# Minibinder variants against a DUF2693 domain-containing protein

The target is a DUF2693 domain-containing protein from Cytophagales.

Target sequence: MKRQLFHLAHSLRATGLSMADALKRAWQTIKLKAQMLVTPTRFTYVKEDGSERTAIGYYGAAPVVEGGKAENLASLAIRYFDTEVNGWRSFRADRLVIG

Starting binder: GKSAAEDKKPVDEQEDKLSKAIDILAKLDKKDEAEIVRALKTGTKAGEEAALKTVKNSSLGKAPEKDLKNFVVEMSDFYLSQ

A model of the two together, with the target as the first chain:
Amino acid sequence: MKRQLFHLAHSLRATGLSMADALKRAWQTIKLKAQMLVTPTRFTYVKEDGSERTAIGYYGAAPVVEGGKAENLASLAIRYFDTEVNGWRSFRADRLVIG
Amino acid sequence: GKSAAEDKKPVDEQEDKLSKAIDILAKLDKKDEAEIVRALKTGTKAGEEAALKTVKNSSLGKAPEKDLKNFVVEMSDFYLSQ
């Protein structure tokens, strides 16, 4: 957990976030992913077009591509199974709505 | 079960320490955060002690000292992990 948290936080800092914002956002992202491993979880993110999506995500099966973030900007892309569209989608960690 | 991936630290205990550290970070005002960041970037014991003094003198200074020390350790680990 700690290595994943710090890796994500460093990627978030590269987008211009402060230390606090990067670590807080990385923490929320890691917690969201962990919760989706055990139960469908409601969360909201901003899509690339600027609109918000409130989704119900799930990882009922083991995530096949948990490490699908290959590097820099790609590591900000978080995959989830969207229960409403019944398919895999992604959101960017820097666009996750906190709070 | 037994996992070769994790040595001694259970995920839930590490999670609790990280959660408390991030909670402290989120409550610090921007001035104190900036001082702590500058101190921790030095990568030195003196920097860690300066960061601890700053957080003790902040609005978070009433938190248990163990949590403040852990906060400094976690943030130092963050900067050293780059």

All structures and effects on binding are computed predictions, untested by experiment.

## 1. E74K + D77A

In the starting binder, the first parent, Glu74 and Asp77 both form salt bridges with target Lys2, and Asp77 also touches target Phe6. Predicted binding is greatly reduced, with no reliable pose. Losing both acids and placing a positive charge near Lys2 may be responsible, though the two effects cannot be separated.

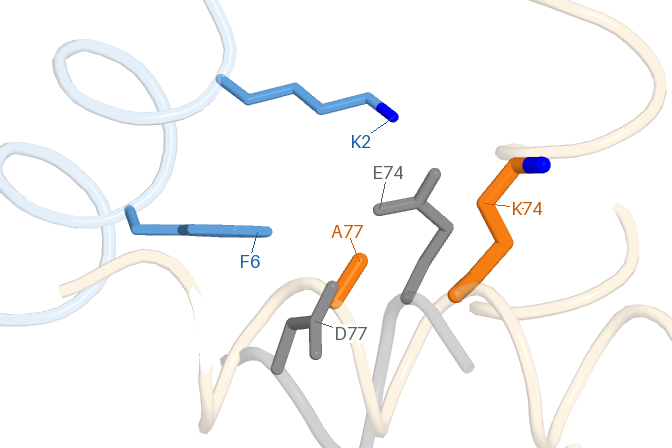
E74K + D77A beside target Lys2 and Phe6, with old side chains in gray, new ones in orange and target residues in blue. These views use one predicted model apiece and draw its polar contacts as dashes; the text counts only contacts that most of the models share.

## 2. E33Q

Binder Glu33 rests against target Ala20 and hydrogen-bonds to its backbone. Glutamine sharply reduces predicted binding and leaves the binder's placement uncertain. The two side chains are similar in size, so the charged carboxylate may matter as the stronger hydrogen-bond acceptor.

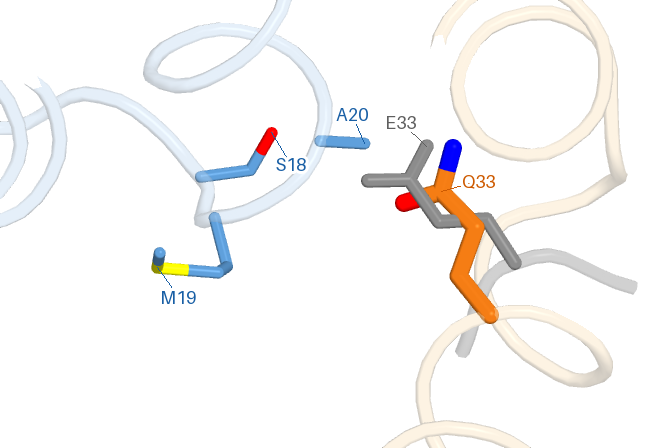
E33Q near target Ser18, Met19 and Ala20.

## 3. E15N + I22K

Binder Glu15 touches target Met1 and Trp27 and pairs with Lys31, while binder Ile22 lies against target Lys24 and Trp27. Together the changes greatly reduce predicted binding, and no dependable pose emerges. One plausible cause is the exchange of a nonpolar contact for a positive charge beside Lys24.

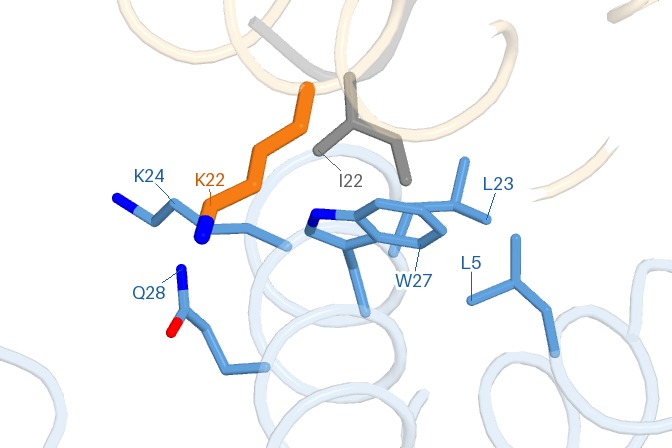
I22K, overlaid on the parent's pose, near target Leu23, Lys24 and Trp27.

## 4. L18Y + E74F

Binder Leu18 contacts target Lys2, Leu5, Phe6 and Trp27, and binder Glu74 forms a salt bridge with that lysine. Predicted binding is improved, and this variant becomes the parent.

The new Tyr18 meets target Met1, Lys2, Leu5 and Trp27, while the new Phe74 covers target Leu5, Phe6 and Leu23. Binder Ser19 gains a hydrogen bond to Trp27. Target Met19 now touches binder Glu33 instead of Val37, and binder Phe78 loses contact with target Ala9. Burying more nonpolar surface probably outweighs the lost salt bridge, but the credit belongs to the pair.

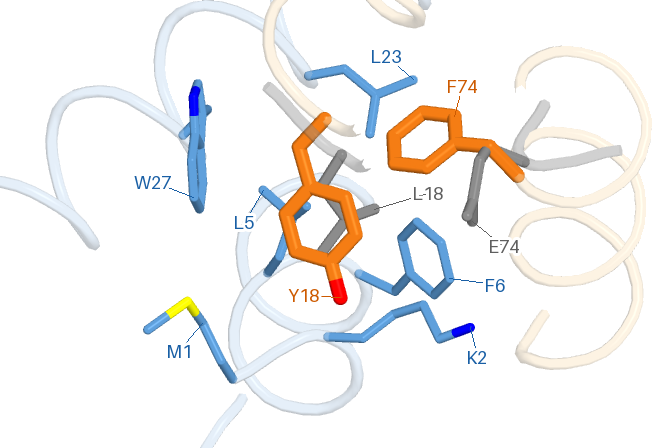
L18Y + E74F among target Met1, Lys2, Leu5, Phe6, Leu23 and Trp27.

## 5. F74H + Q82E

Binder Phe74 sits on target Leu5, Phe6 and Leu23, whereas binder Gln82 only grazes target His10. Predicted binding is much reduced, and the complex cannot be modeled with confidence. Polar histidine may suit the hydrophobic patch poorly, although the added charge at position 82 could contribute.

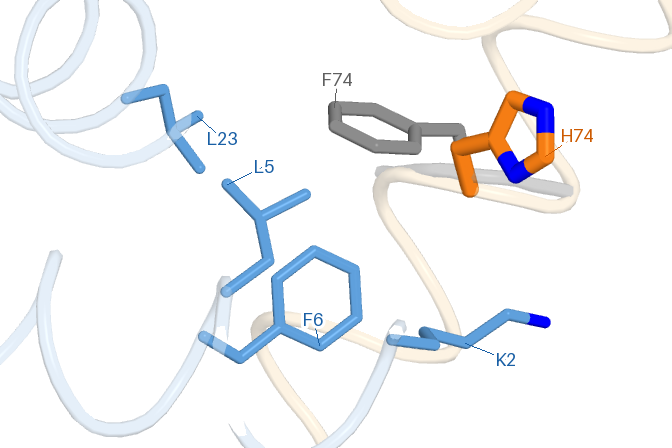
F74H beside target Lys2, Leu5, Phe6 and Leu23.

## 6. F78I

Binder Phe78 nestles among target Phe6, His10, Met19 and Leu23, with a backbone hydrogen bond to His10. With isoleucine, predicted binding is greatly reduced. Only the Phe6 and Leu23 contacts remain at this position, the pose shifts, and binder Ser19, Glu33 and Ser81 lose interactions. A shorter, branched side chain apparently cannot span the site as the ring does.

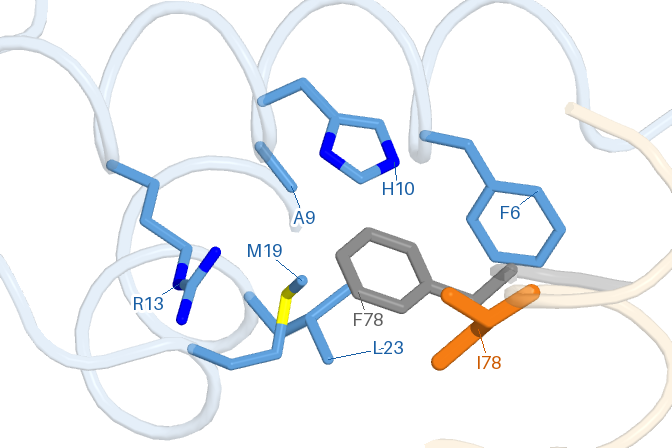
F78I among target Phe6, His10, Met19 and Leu23.

## 7. Y18Q

Binder Tyr18 lies against target Met1, Lys2, Leu5 and Trp27. The change reduces predicted binding. Glutamine reaches only Trp27, and binder Ser19 loses its hydrogen bond, suggesting that the broad aromatic ring both covers the target and steadies neighboring contacts.

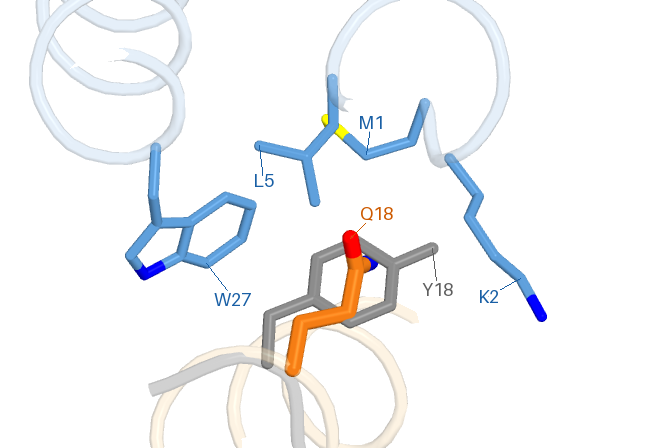
Y18Q near target Met1, Lys2, Leu5 and Trp27.

## 8. E15I

Binder Glu15 touches target Trp27 and forms a salt bridge with target Lys31. Predicted binding is essentially unchanged, so the parent stays. Isoleucine contacts target Met1 and Trp27, binder Val37 and Phe78 regain contacts, and binder Tyr18 loses target Leu5. Nonpolar packing seems to compensate for the salt bridge.

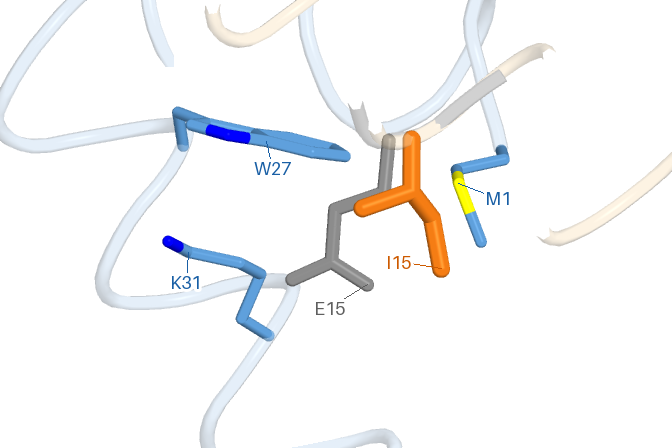
E15I beside target Met1, Trp27 and Lys31.

## 9. S19M

Binder Ser19 hydrogen-bonds to target Trp27. Predicted binding is reduced with methionine, which leans on Trp27 without that bond, while binder Ile22 loses its contact with the same ring. The longer side chain may disturb a close fit.

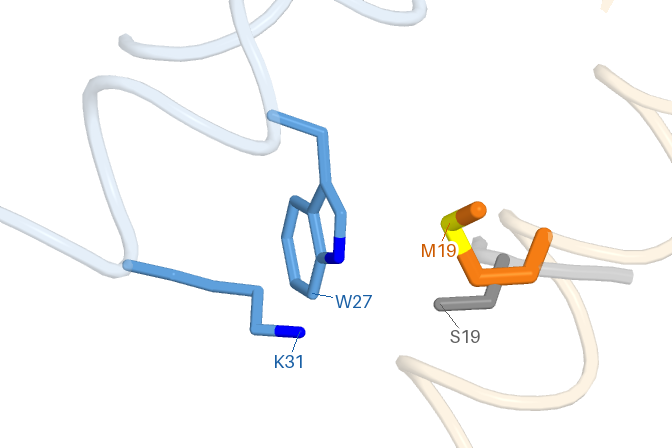
S19M near target Trp27 and Lys31.

## 10. S19K

Lysine replaces binder Ser19, the hydrogen-bond partner of target Trp27. This reduces predicted binding. The lysine touches Trp27 but makes no hydrogen bond, binder Glu15 loses contact with that ring, and binder Tyr18 parts from target Leu5. As with methionine, a long side chain seems a poor substitute for a small hydroxyl-bearing one.

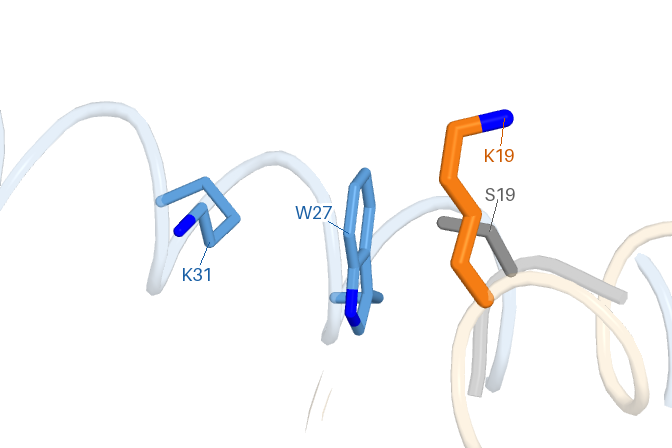
S19K beside target Trp27 and Lys31.

## 11. Q82I

Gln82, the binder's C-terminal residue, makes only light contact with target His10. Predicted binding is reduced, even though isoleucine settles against His10. The contacts do not explain this result.

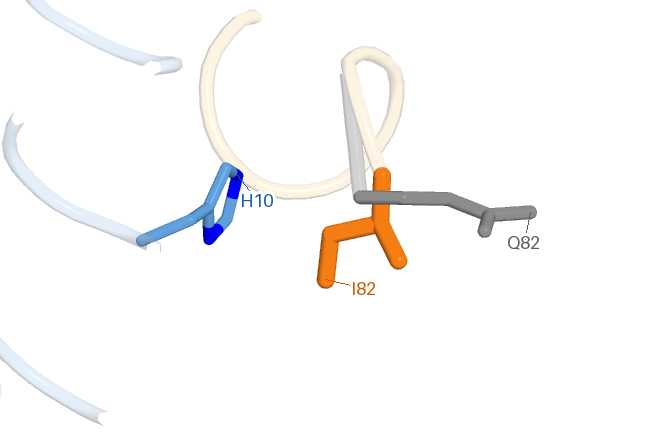
Q82I next to target His10.

## 12. E15D + L25K

Binder Glu15 contacts target Trp27 and Lys31, and binder Leu25 rests on target Met19 and Ala20. The variant shows a large reduction in predicted binding and has no trustworthy pose. Lysine probably brings an unwelcome charge to a nonpolar patch, and the shorter aspartate may add to the loss.

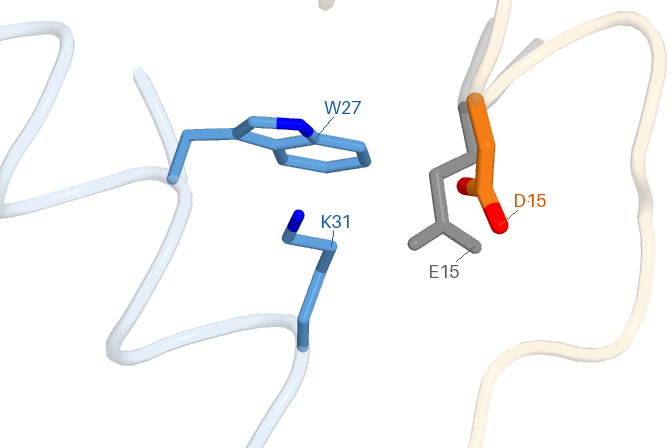
E15D, overlaid on the parent's pose, near target Trp27 and Lys31.

## 13. F78V

Valine replaces binder Phe78, which spans target Phe6, His10, Met19 and Leu23. Predicted binding is reduced. Valine keeps Phe6, Leu23 and the backbone hydrogen bond to His10, and binder Tyr79 now touches that histidine, but binder Ser19, Glu33 and Phe74 lose interactions. The site is probably underfilled, with the His10 interactions perhaps making the loss milder than with isoleucine.

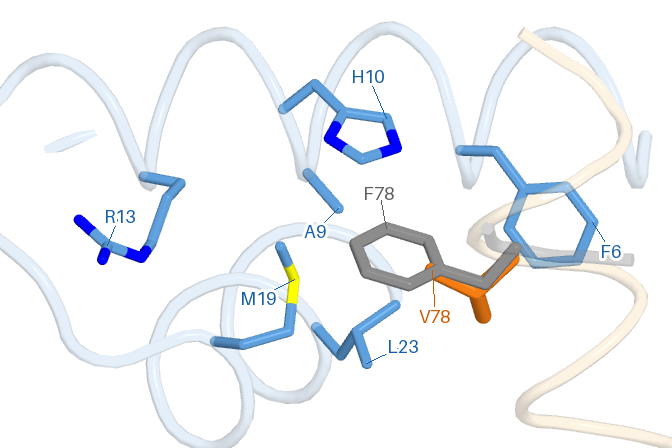
F78V among target Phe6, His10, Met19 and Leu23.

## 14. F78H

This change puts an imidazole where binder Phe78 meets target Phe6, His10, Met19 and Leu23. Predicted binding is sharply reduced, with no reliable placement of the binder. A flat ring alone appears insufficient, as this largely nonpolar site likely needs phenylalanine's hydrophobic bulk too.

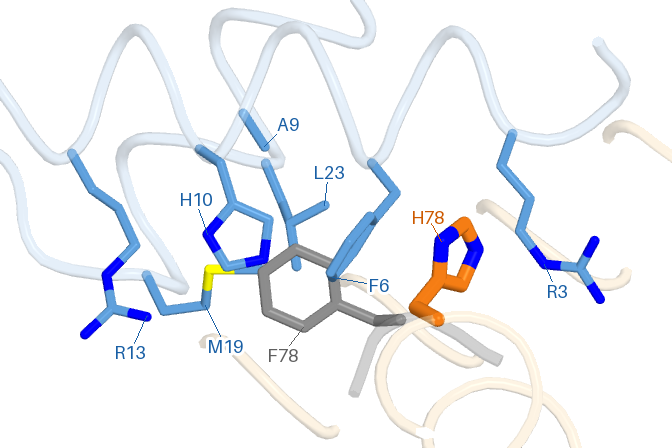
F78H near target Phe6, His10, Met19 and Leu23.

## 15. S19I + F78Q

Binder Ser19 hydrogen-bonds to target Trp27, and binder Phe78 fills the space between target Phe6 and Met19. The pair greatly reduces predicted binding and leaves the pose unresolved. Losing the hydroxyl and the hydrophobic ring could both contribute, in line with the single changes at these positions.

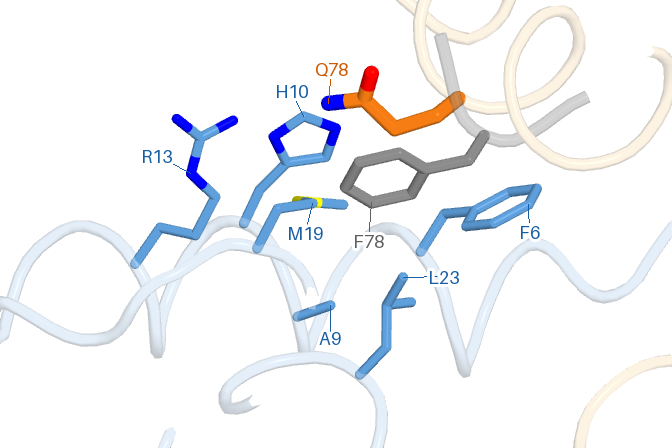
F78Q beside target Phe6, His10, Met19 and Leu23.

## 16. S19Y + L25F

Aromatic residues replace binder Ser19, which bonds to target Trp27, and binder Leu25, which touches target Met19 and Ala20. Predicted binding is much reduced, and no convincing complex emerges. Either larger side chain might crowd the interface.

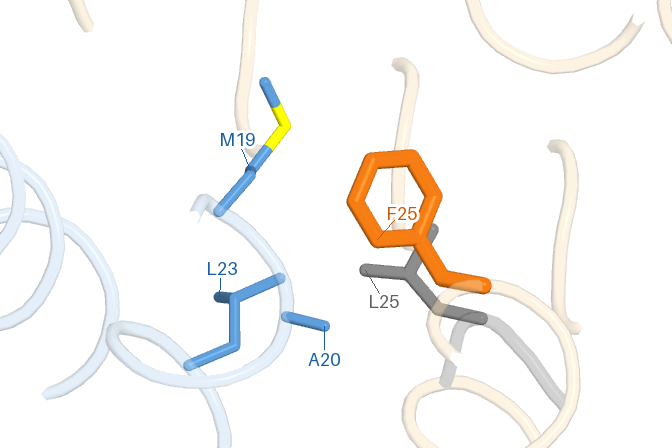
L25F near target Met19, Ala20 and Leu23.

## 17. Y79L

Binder Tyr79 lies against target Met19. Leucine improves predicted binding and is carried into the new parent. It only brushes Met19, but binder Val37 regains contact with that methionine, and binder Phe78 with target Ala9. The smaller side chain may let its neighbors sit closer.

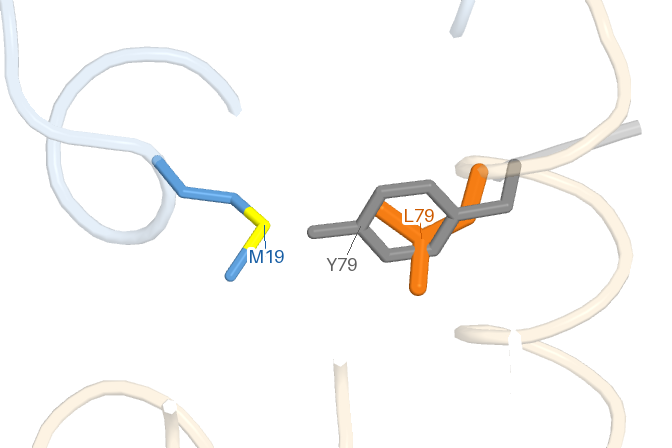
Y79L beside target Met19.

## 18. P10E

Pro10, in the binder's first helix, has no consistent contact with the target. Predicted binding is improved, and the change is kept. Glutamate touches target Met1, binder Ala4 and Asp7 reach target Leu37, and binder Lys8 meets target Ala34. Proline lacks the backbone NH used in helical hydrogen bonds, so replacing it probably helps this stretch lie along the target as a regular helix.

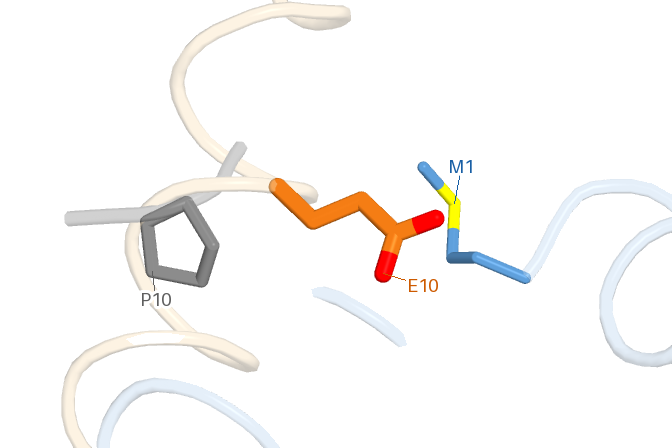
P10E next to target Met1.

## Final design and what the predictions favor

The best design carries L18Y + E74F + Y79L + P10E. Its predicted binding is greatly improved over the start, and its interface is modeled with confidence.

Final binder: GKSAAEDKKEVDEQEDKYSKAIDILAKLDKKDEAEIVRALKTGTKAGEEAALKTVKNSSLGKAPEKDLKNFVVFMSDFLLSQ

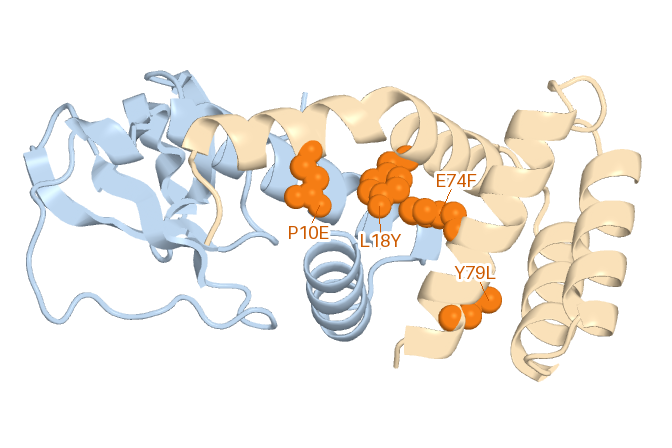
The final complex, with the target in pale blue, the binder in pale orange and side chains changed from the start as orange spheres.

The predictions favor aromatic residues over the target's nonpolar surface: binder Phe78 among target Phe6, His10, Met19 and Leu23, and binder Tyr18 between target Leu5 and Trp27. Binder Phe74, Ile22 and Leu25 extend this hydrophobic face, although their positions are tested only in paired changes.

Around this core, the models favor a binder with a small, hydrogen-bonding serine at 19, glutamate over glutamine at 33, leucine over tyrosine at 79, and helix-compatible glutamate over proline at 10. Binder Asp77 and Glu15 pair with target Lys2 and Lys31 respectively, though isoleucine serves about as well at 15.

The binder changes that the predictions argue against are smaller or more polar residues at 78, glutamine at 18, long side chains at 19 and isoleucine at 82. Paired changes also caution against lysine at 22, 25 or 74, on the hydrophobic face.